# Shaping a nanobody against a repressor protein

The starting design is a 115-residue nanobody that sits against a largely helical patch of its target, a repressor protein. All structures and binding outcomes here are computed, not measured.

Target sequence: MFNGVEYVREMCKNKGVSISTLEKDCGFSNGYLNPKKLNKIPYDRAIKIAEYLDLDADYIATGKVKPKYYLNDETAAIAQEIFENKELRLLFDASRNADPEDIKAVHSMLLALKRKERGNID

Starting nanobody: QVQLVESGGALVQPGGSLRLSCAASGFTSRINVARWYRQAPGKEREWVAGMLYILGGTSYEDSVKGRFTISRDDARNTVYLQMNSLKPEDTAVYYCNVLSRTEYWGQGTQVTVSS

Predicted complex (target, then binder):
Amino acid sequence: MFNGVEYVREMCKNKGVSISTLEKDCGFSNGYLNPKKLNKIPYDRAIKIAEYLDLDADYIATGKVKPKYYLNDETAAIAQEIFENKELRLLFDASRNADPEDIKAVHSMLLALKRKERGNID
Amino acid sequence: QVQLVESGGALVQPGGSLRLSCAASGFTSRINVARWYRQAPGKEREWVAGMLYILGGTSYEDSVKGRFTISRDDARNTVYLQMNSLKPEDTAVYYCNVLSRTEYWGQGTQVTVSS
């Protein structure tokens, strides 16, 4: 079974990075990265470690490499925003198989509403 | 070539405030982490605060939490440490530290808190 904590500790060793300093800089408790206590690293923590060590956050969290694409971390943040906002989830579900022209119309309408709310269009 | 230049160290009274600056230049690789350390006379250098550069998450040593704030200004390539409610035990040389491909240190700026 993949152990993300053992992976991170090995990468720290290979890169000459102190585990305790990484824990401090990432805001983890001292000793958080103990493979005898923890073998899975949640994604929200994996992204911090990935930034720190120049590693792949999905691999840290799951032991699986996603195909490299354009917006791996940004795509994950967008997905989380949709997950956390019921109205965005409803909009996304409604849009999922819609005609591109209908999606364009909804997008334009949303932008118009946002401009009206801010009072910034003349 | 990489340079980190600290400034803003001064003599202040207890309860006072200071803002330290660390001007960063010459980096050709992305910066991963910015940090502040301090070293009091006769003591070992200690970590004070850290900031993940892209994500922006900040972390603090317990004794400064709520009083110190690490931040940055990308337009000026500068990292800051805002120090409020200063105490005599905050007296130290403060060092800027940056992790990029490797670790870089500034030369330090002296902060003295004296009644």

Numbering runs sequentially along each chain, not by an antibody scheme.

In the binder's CDR1 loop, Arg30 and Asn32 engage target Asp54 and the Glu51 backbone, while Val33 and Arg35 meet target Asp25 and Tyr52. CDR2 lies against target Ile47, Lys48 and Glu51, and its Ser59 hydrogen-bonds to the target backbone at Lys24 and Gly27. Framework Trp47 contacts target Lys24 and Asp25, and CDR3's Leu99 rests on target Tyr52.

Each variant makes substitutions in the incumbent, the best binder so far.

## R30I+L52P

Problem: In the computational model, does R30I+L52P tighten or loosen the complex?

Solution: It loosens the modelled complex, and no reliable pose emerges. Isoleucine cannot keep Arg30's salt bridge to target Asp54, and proline may distort CDR2 where Leu52 meets target Lys48. Either could be responsible.

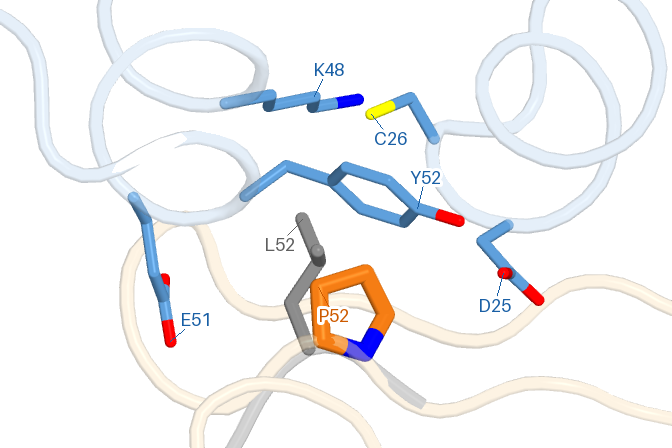
L52P overlaid on the earlier pose, with the old side chain gray, the new one orange and target residues, including Lys48 and Tyr52, blue. Each close-up shows one of several predicted models, with close polar atoms joined by dashes; the description keeps to bonds found in a majority of the models.

## V33I

Problem: Estimate whether V33I improves, impairs or maintains binding.

Solution: It likely impairs binding. Val33 nestles against target Asp25 and Tyr52, possibly leaving no room for another methyl group, though the variant's placement is too uncertain to confirm this.

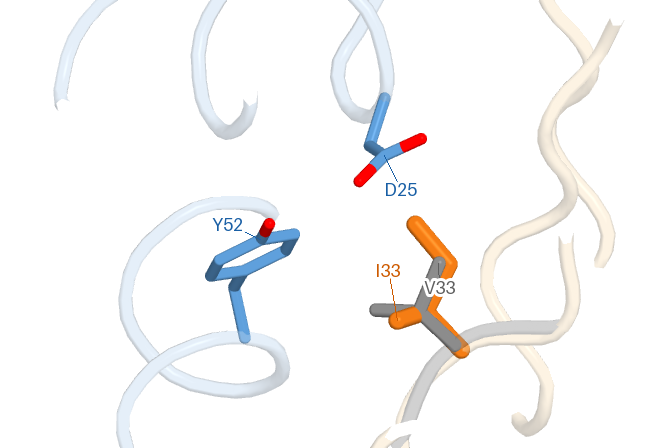
V33I overlaid on the earlier pose, beside target Asp25 and Tyr52.

## G57S

Problem: If the incumbent acquires G57S, which way would predicted binding move?

Solution: Upward, most likely, and G57S is carried forward. Gly57 in CDR2 has no stable target contact, whereas serine grazes target Lys48. So light a touch explains little; serine may also steady the loop.

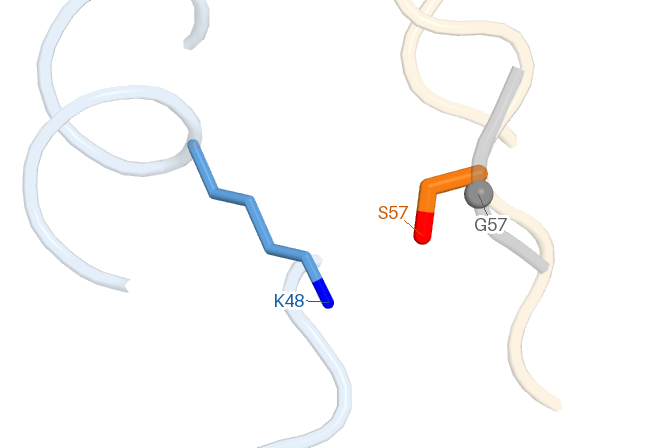
G57S beside target Lys48.

## N32R

Problem: Is it true that N32R would leave binding unaffected?

Solution: No, predicted binding drops. Asn32's hydrogen bonds to target Asp54 and the Glu51 backbone give way to one with the Tyr52 backbone. Binder Arg30 and Ser59 also lose bonds to the target backbone, suggesting a wider disturbance.

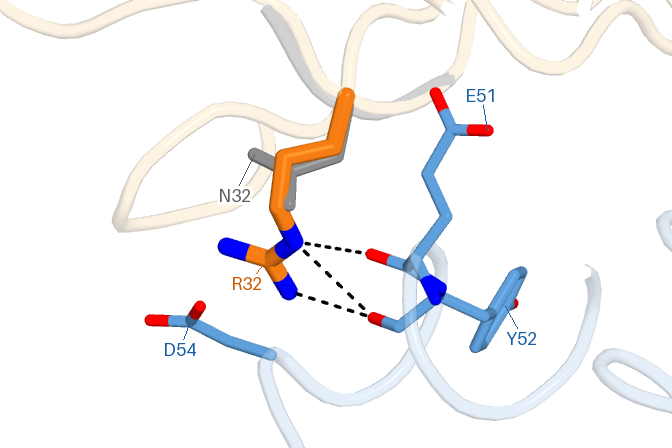
N32R near target Glu51, Tyr52 and Asp54, with the old binder overlaid on the new pose.

## R35K

Problem: Is predicted binding worse or better with R35K?

Solution: Far worse, with no dependable pose. Arg35 forms a salt bridge with target Asp25 and a hydrogen bond with Tyr52. Lysine keeps the charge, but in this incumbent its shorter reach may not suffice.

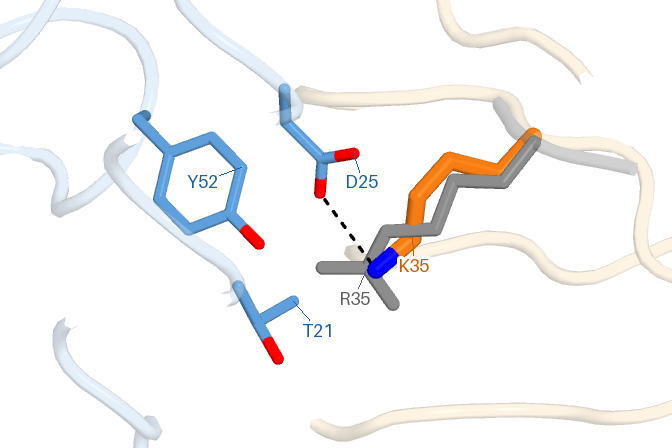
R35K beside target Thr21, Asp25 and Tyr52.

## R30K+L55Q+S59R

Problem: Does R30K+L55Q+S59R tighten or loosen the modelled complex?

Solution: It loosens it greatly, leaving the pose uncertain. The substitutions alter Arg30, which pairs with target Asp54; Leu55, which covers target Ile47, Lys48 and Glu51; and Ser59, which bonds to the target backbone. Their effects cannot be separated.

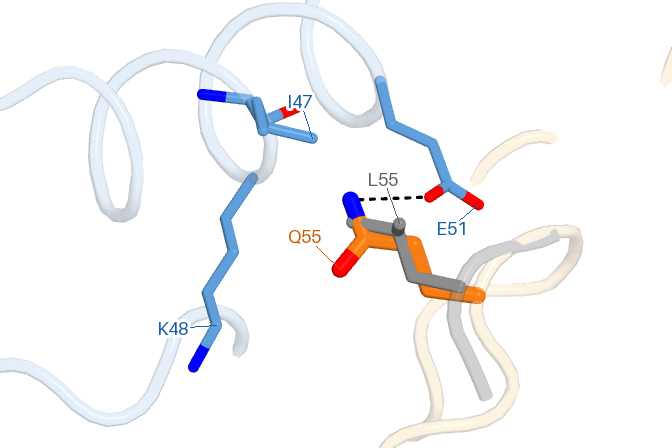
L55Q beside target Ile47, Lys48 and Glu51.

## L52V

Problem: Estimate how L52V affects binding.

Solution: It likely impairs binding severely. Leu52 leans on target Lys48, and the shorter, beta-branched valine may fail to reach it, although no trustworthy pose is available to check.

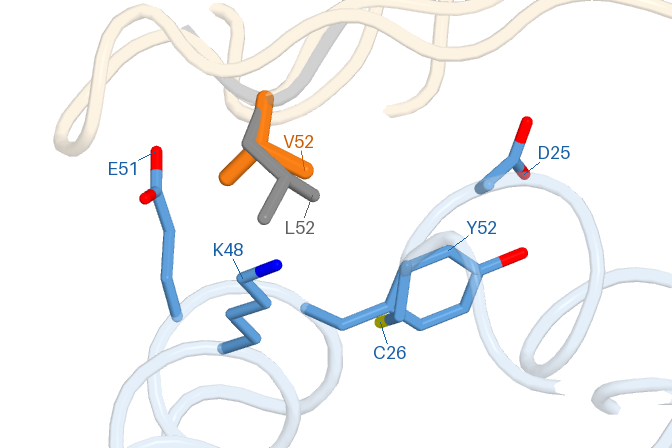
L52V overlaid on the earlier pose, near target Cys26, Lys48 and Tyr52.

## I54R+S59N

Problem: Suppose the incumbent acquires I54R+S59N: where does predicted binding go?

Solution: Upward, and both substitutions are kept. Arg54 preserves isoleucine's packing and backbone hydrogen bond with target Glu51. Where Ser59 bonds to the target backbone at Lys24, Asp25 and Gly27, Asn59 bonds at Asp25 and rests against Gly27. Binder Leu52 gains contact with target Cys26, while binder Tyr53 and Leu55 lose backbone bonds to Glu51. CDR2 seems to settle differently, but neither substitution alone can be credited.

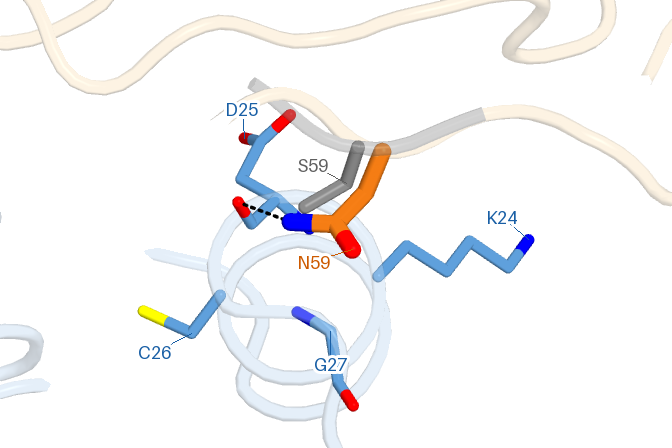
S59N beside target Lys24, Asp25, Cys26 and Gly27.

## N32K

Problem: Would N32K leave binding unaffected?

Solution: No, predicted binding falls. Lysine forms a salt bridge with target Asp54 but gives up Asn32's hydrogen bond to the target's Glu51 backbone. Charge pairing apparently cannot replace the short amide's fit.

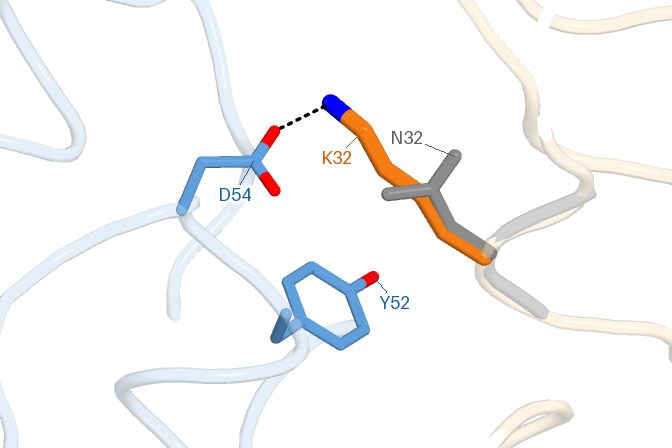
N32K near target Tyr52 and Asp54, with the old binder overlaid on the new pose.

## N32G

Problem: Is modelled binding worse or better with N32G?

Solution: Far worse. Glycine only brushes target Glu51, and Asn32's hydrogen bonds to that residue and target Asp54 vanish. Binder Arg30 gains packing against Asp54, evidently too little to compensate.

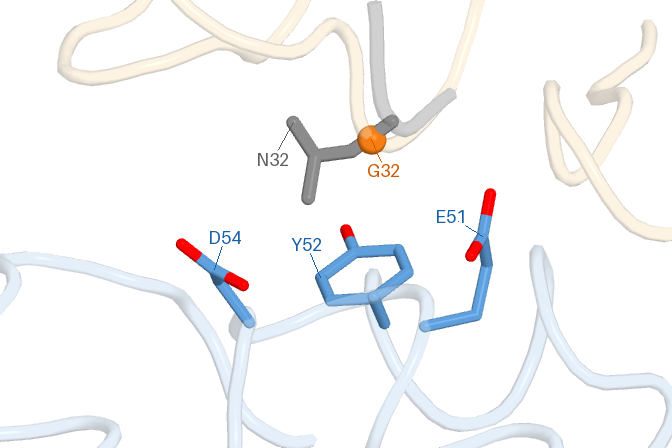
N32G beside target Glu51, Tyr52 and Asp54.

## N32R+R35K

Problem: Does N32R+R35K tighten or loosen the computed complex?

Solution: It loosens it. Lys35 retains arginine's contacts with target Asp25 and Tyr52. Arg32 bonds to the target backbone at Glu51 and Tyr52 but merely presses against Asp54, so the lost hydrogen bond there is a plausible cost.

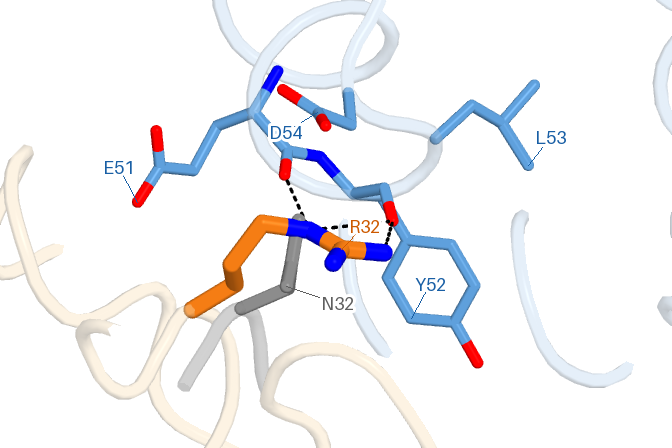
N32R beside target Glu51, Tyr52, Leu53 and Asp54.

## N32R+V33A

Problem: Estimate whether N32R+V33A improves, impairs or maintains binding.

Solution: It likely impairs binding. Arg32 lies against target Tyr52 and Asp54 and bonds to the Tyr52 backbone, losing asparagine's hydrogen bonds. Ala33 keeps valine's contact with target Tyr52 but not Asp25. Either loss may contribute.

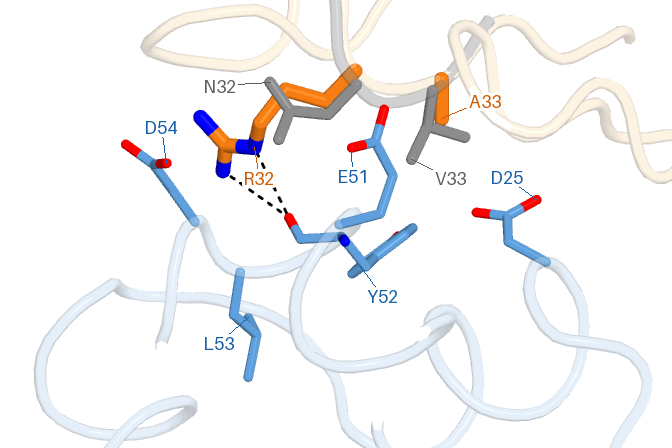
N32R+V33A near target Asp25, Glu51, Tyr52 and Asp54.

## R35K+Y53V

Problem: With R35K+Y53V added, which way would predicted binding move?

Solution: Probably nowhere, so the incumbent stays. Lys35 reproduces arginine's bonds to target Asp25 and Tyr52, and binder residue 53 only skims target Glu51 as either tyrosine or valine. Given its earlier failure, R35K appears to depend on its surroundings.

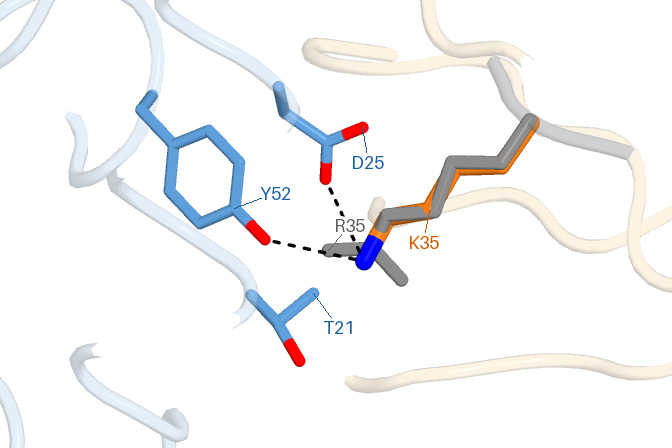
R35K near target Thr21, Asp25 and Tyr52.

## L55D

Problem: Is it true that L55D would leave binding unchanged?

Solution: No, computed binding drops. Asp55 forms a salt bridge with target Lys48, which also gains a hydrogen bond from binder Ser57. However, leucine's packing across target Ile47, Lys48 and Glu51 is lost, suggesting that nonpolar coverage matters more here.

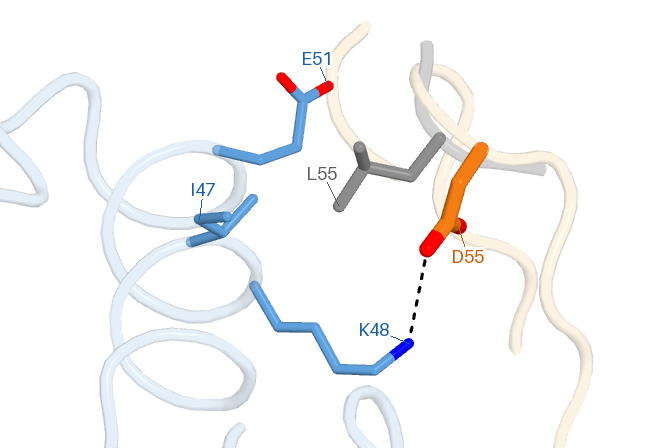
L55D beside target Ile47, Lys48 and Glu51.

## R101D

Problem: Is predicted binding worse or better with R101D?

Solution: Neither, and the incumbent stays. This CDR3 position makes no lasting target contact with either side chain, which probably explains why reversing its charge matters little.

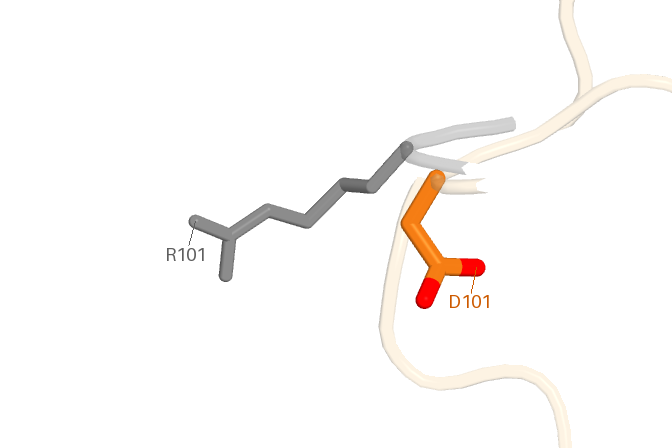
R101D, with no target residue close enough to draw.

## S57R+L99P

Problem: In the model, does S57R+L99P tighten or loosen the complex?

Solution: It loosens it sharply, with no convincing pose. Arginine at binder position 57 could repel target Lys48, while proline could bend CDR3 and forfeit Leu99's contact with target Tyr52. Neither effect is isolated.

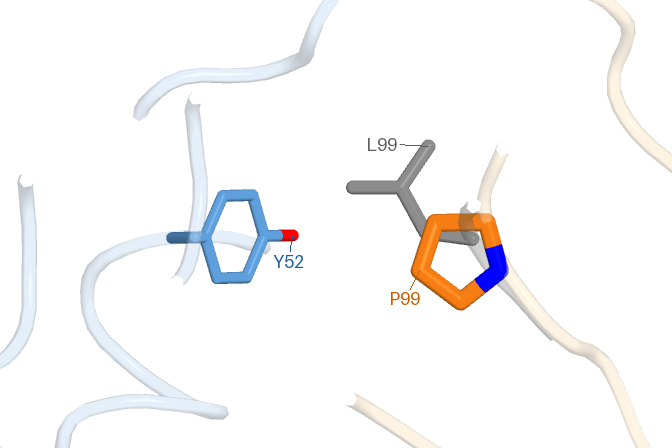
L99P overlaid on the earlier pose, beside target Tyr52.

## N32Q+S57G

Problem: Estimate the effect of N32Q+S57G on binding.

Solution: It likely impairs binding. Glutamine, one methylene longer than asparagine, bonds to the target's Tyr52 backbone instead of Glu51 and Asp54. Gly57 undoes an earlier gain and loses the touch on target Lys48, while binder Leu52 leaves target Cys26. Both substitutions may contribute.

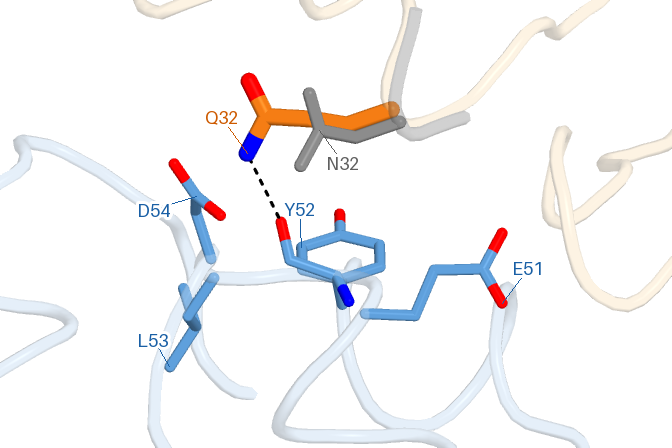
N32Q beside target Glu51, Tyr52, Leu53 and Asp54.

## S29F+V33A+R35K

Problem: If the incumbent takes on S29F+V33A+R35K, where does predicted binding go?

Solution: Upward, most likely, and all three are carried forward. Binder position 29 has no stable target contact before or after. Ala33 leaves target Asp25 but stays on Tyr52. Lys35 keeps arginine's bonds and, like binder Asn32, gains packing against target Tyr52. Smaller side chains may together let CDR1 close around that ring, though no substitution's share is established.

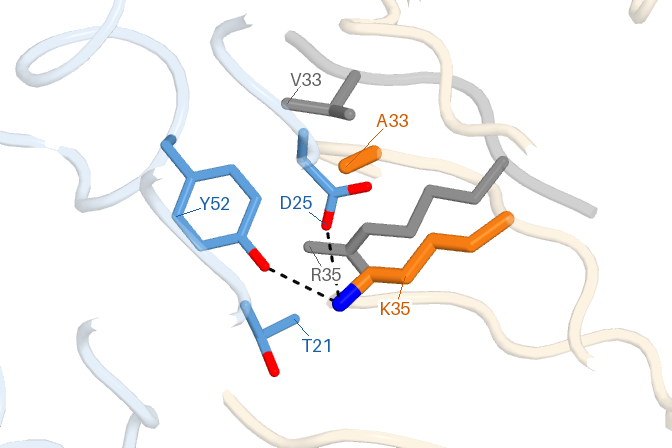
V33A+R35K beside target Thr21, Asp25 and Tyr52.

## R54I+N59S

Problem: Would R54I+N59S leave binding unaffected?

Solution: No, predicted binding falls steeply, and the pose becomes unreliable. The reversion replaces Arg54 beside target Glu51 and Asn59 beside target Asp25 and Gly27. It supports the pair's value without showing which matters more.

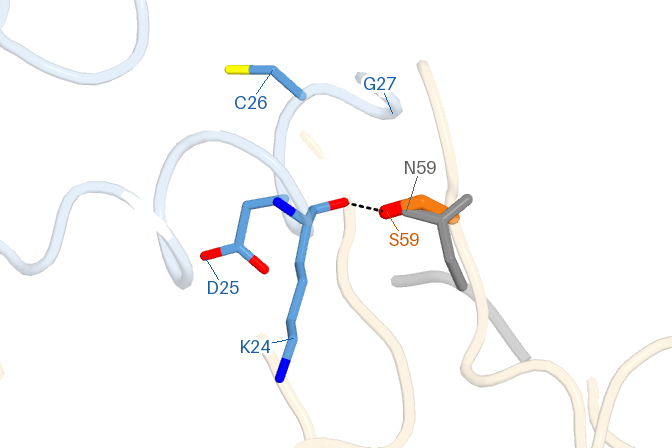
N59S beside target Lys24, Asp25, Cys26 and Gly27.

## S29F+V33A+R35K+I54R+G57S+S59N

The best design carries these six substitutions. It is predicted to bind far better than the start, with moderate confidence in its modelled interface.

Final nanobody: QVQLVESGGALVQPGGSLRLSCAASGFTFRINAAKWYRQAPGKEREWVAGMLYRLGSTNYEDSVKGRFTISRDDARNTVYLQMNSLKPEDTAVYYCNVLSRTEYWGQGTQVTVSS

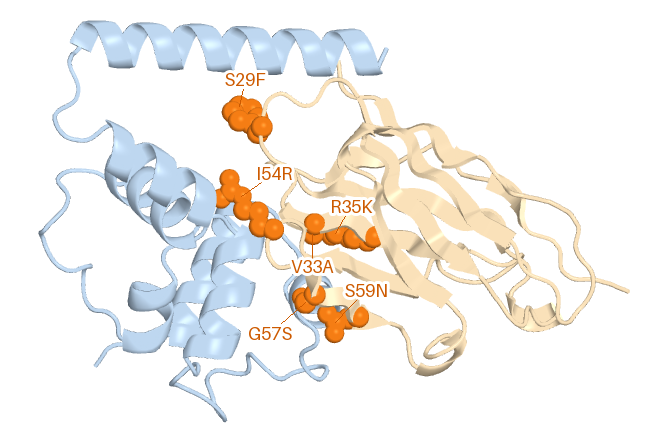
The final complex, with the target pale blue, the binder pale orange and side chains that differ from the start as orange spheres.

## What this target wants

In CDR1, the predictions favor Asn32, whose short amide links target Asp54 and the Glu51 backbone, alongside Arg30, which ends up salt-bridged to both acids. Binder position 35 supplies a positive charge for target Asp25, with lysine favored in the company of Phe29 and Ala33. Binder Ala33 and Leu99 lie against target Tyr52, and framework Trp47 holds target Lys24 and Asp25.

In CDR2, they favor leucines at 52 and 55 for nonpolar packing around target Lys48, serine at 57, and Arg54 together with Asn59.

They disfavor lengthening or removing the binder's side chain at 32, enlarging 33, shortening 52 and trading Leu55's packing for a salt bridge. Prolines at 52 and 99 also warrant caution, although neither is tested alone.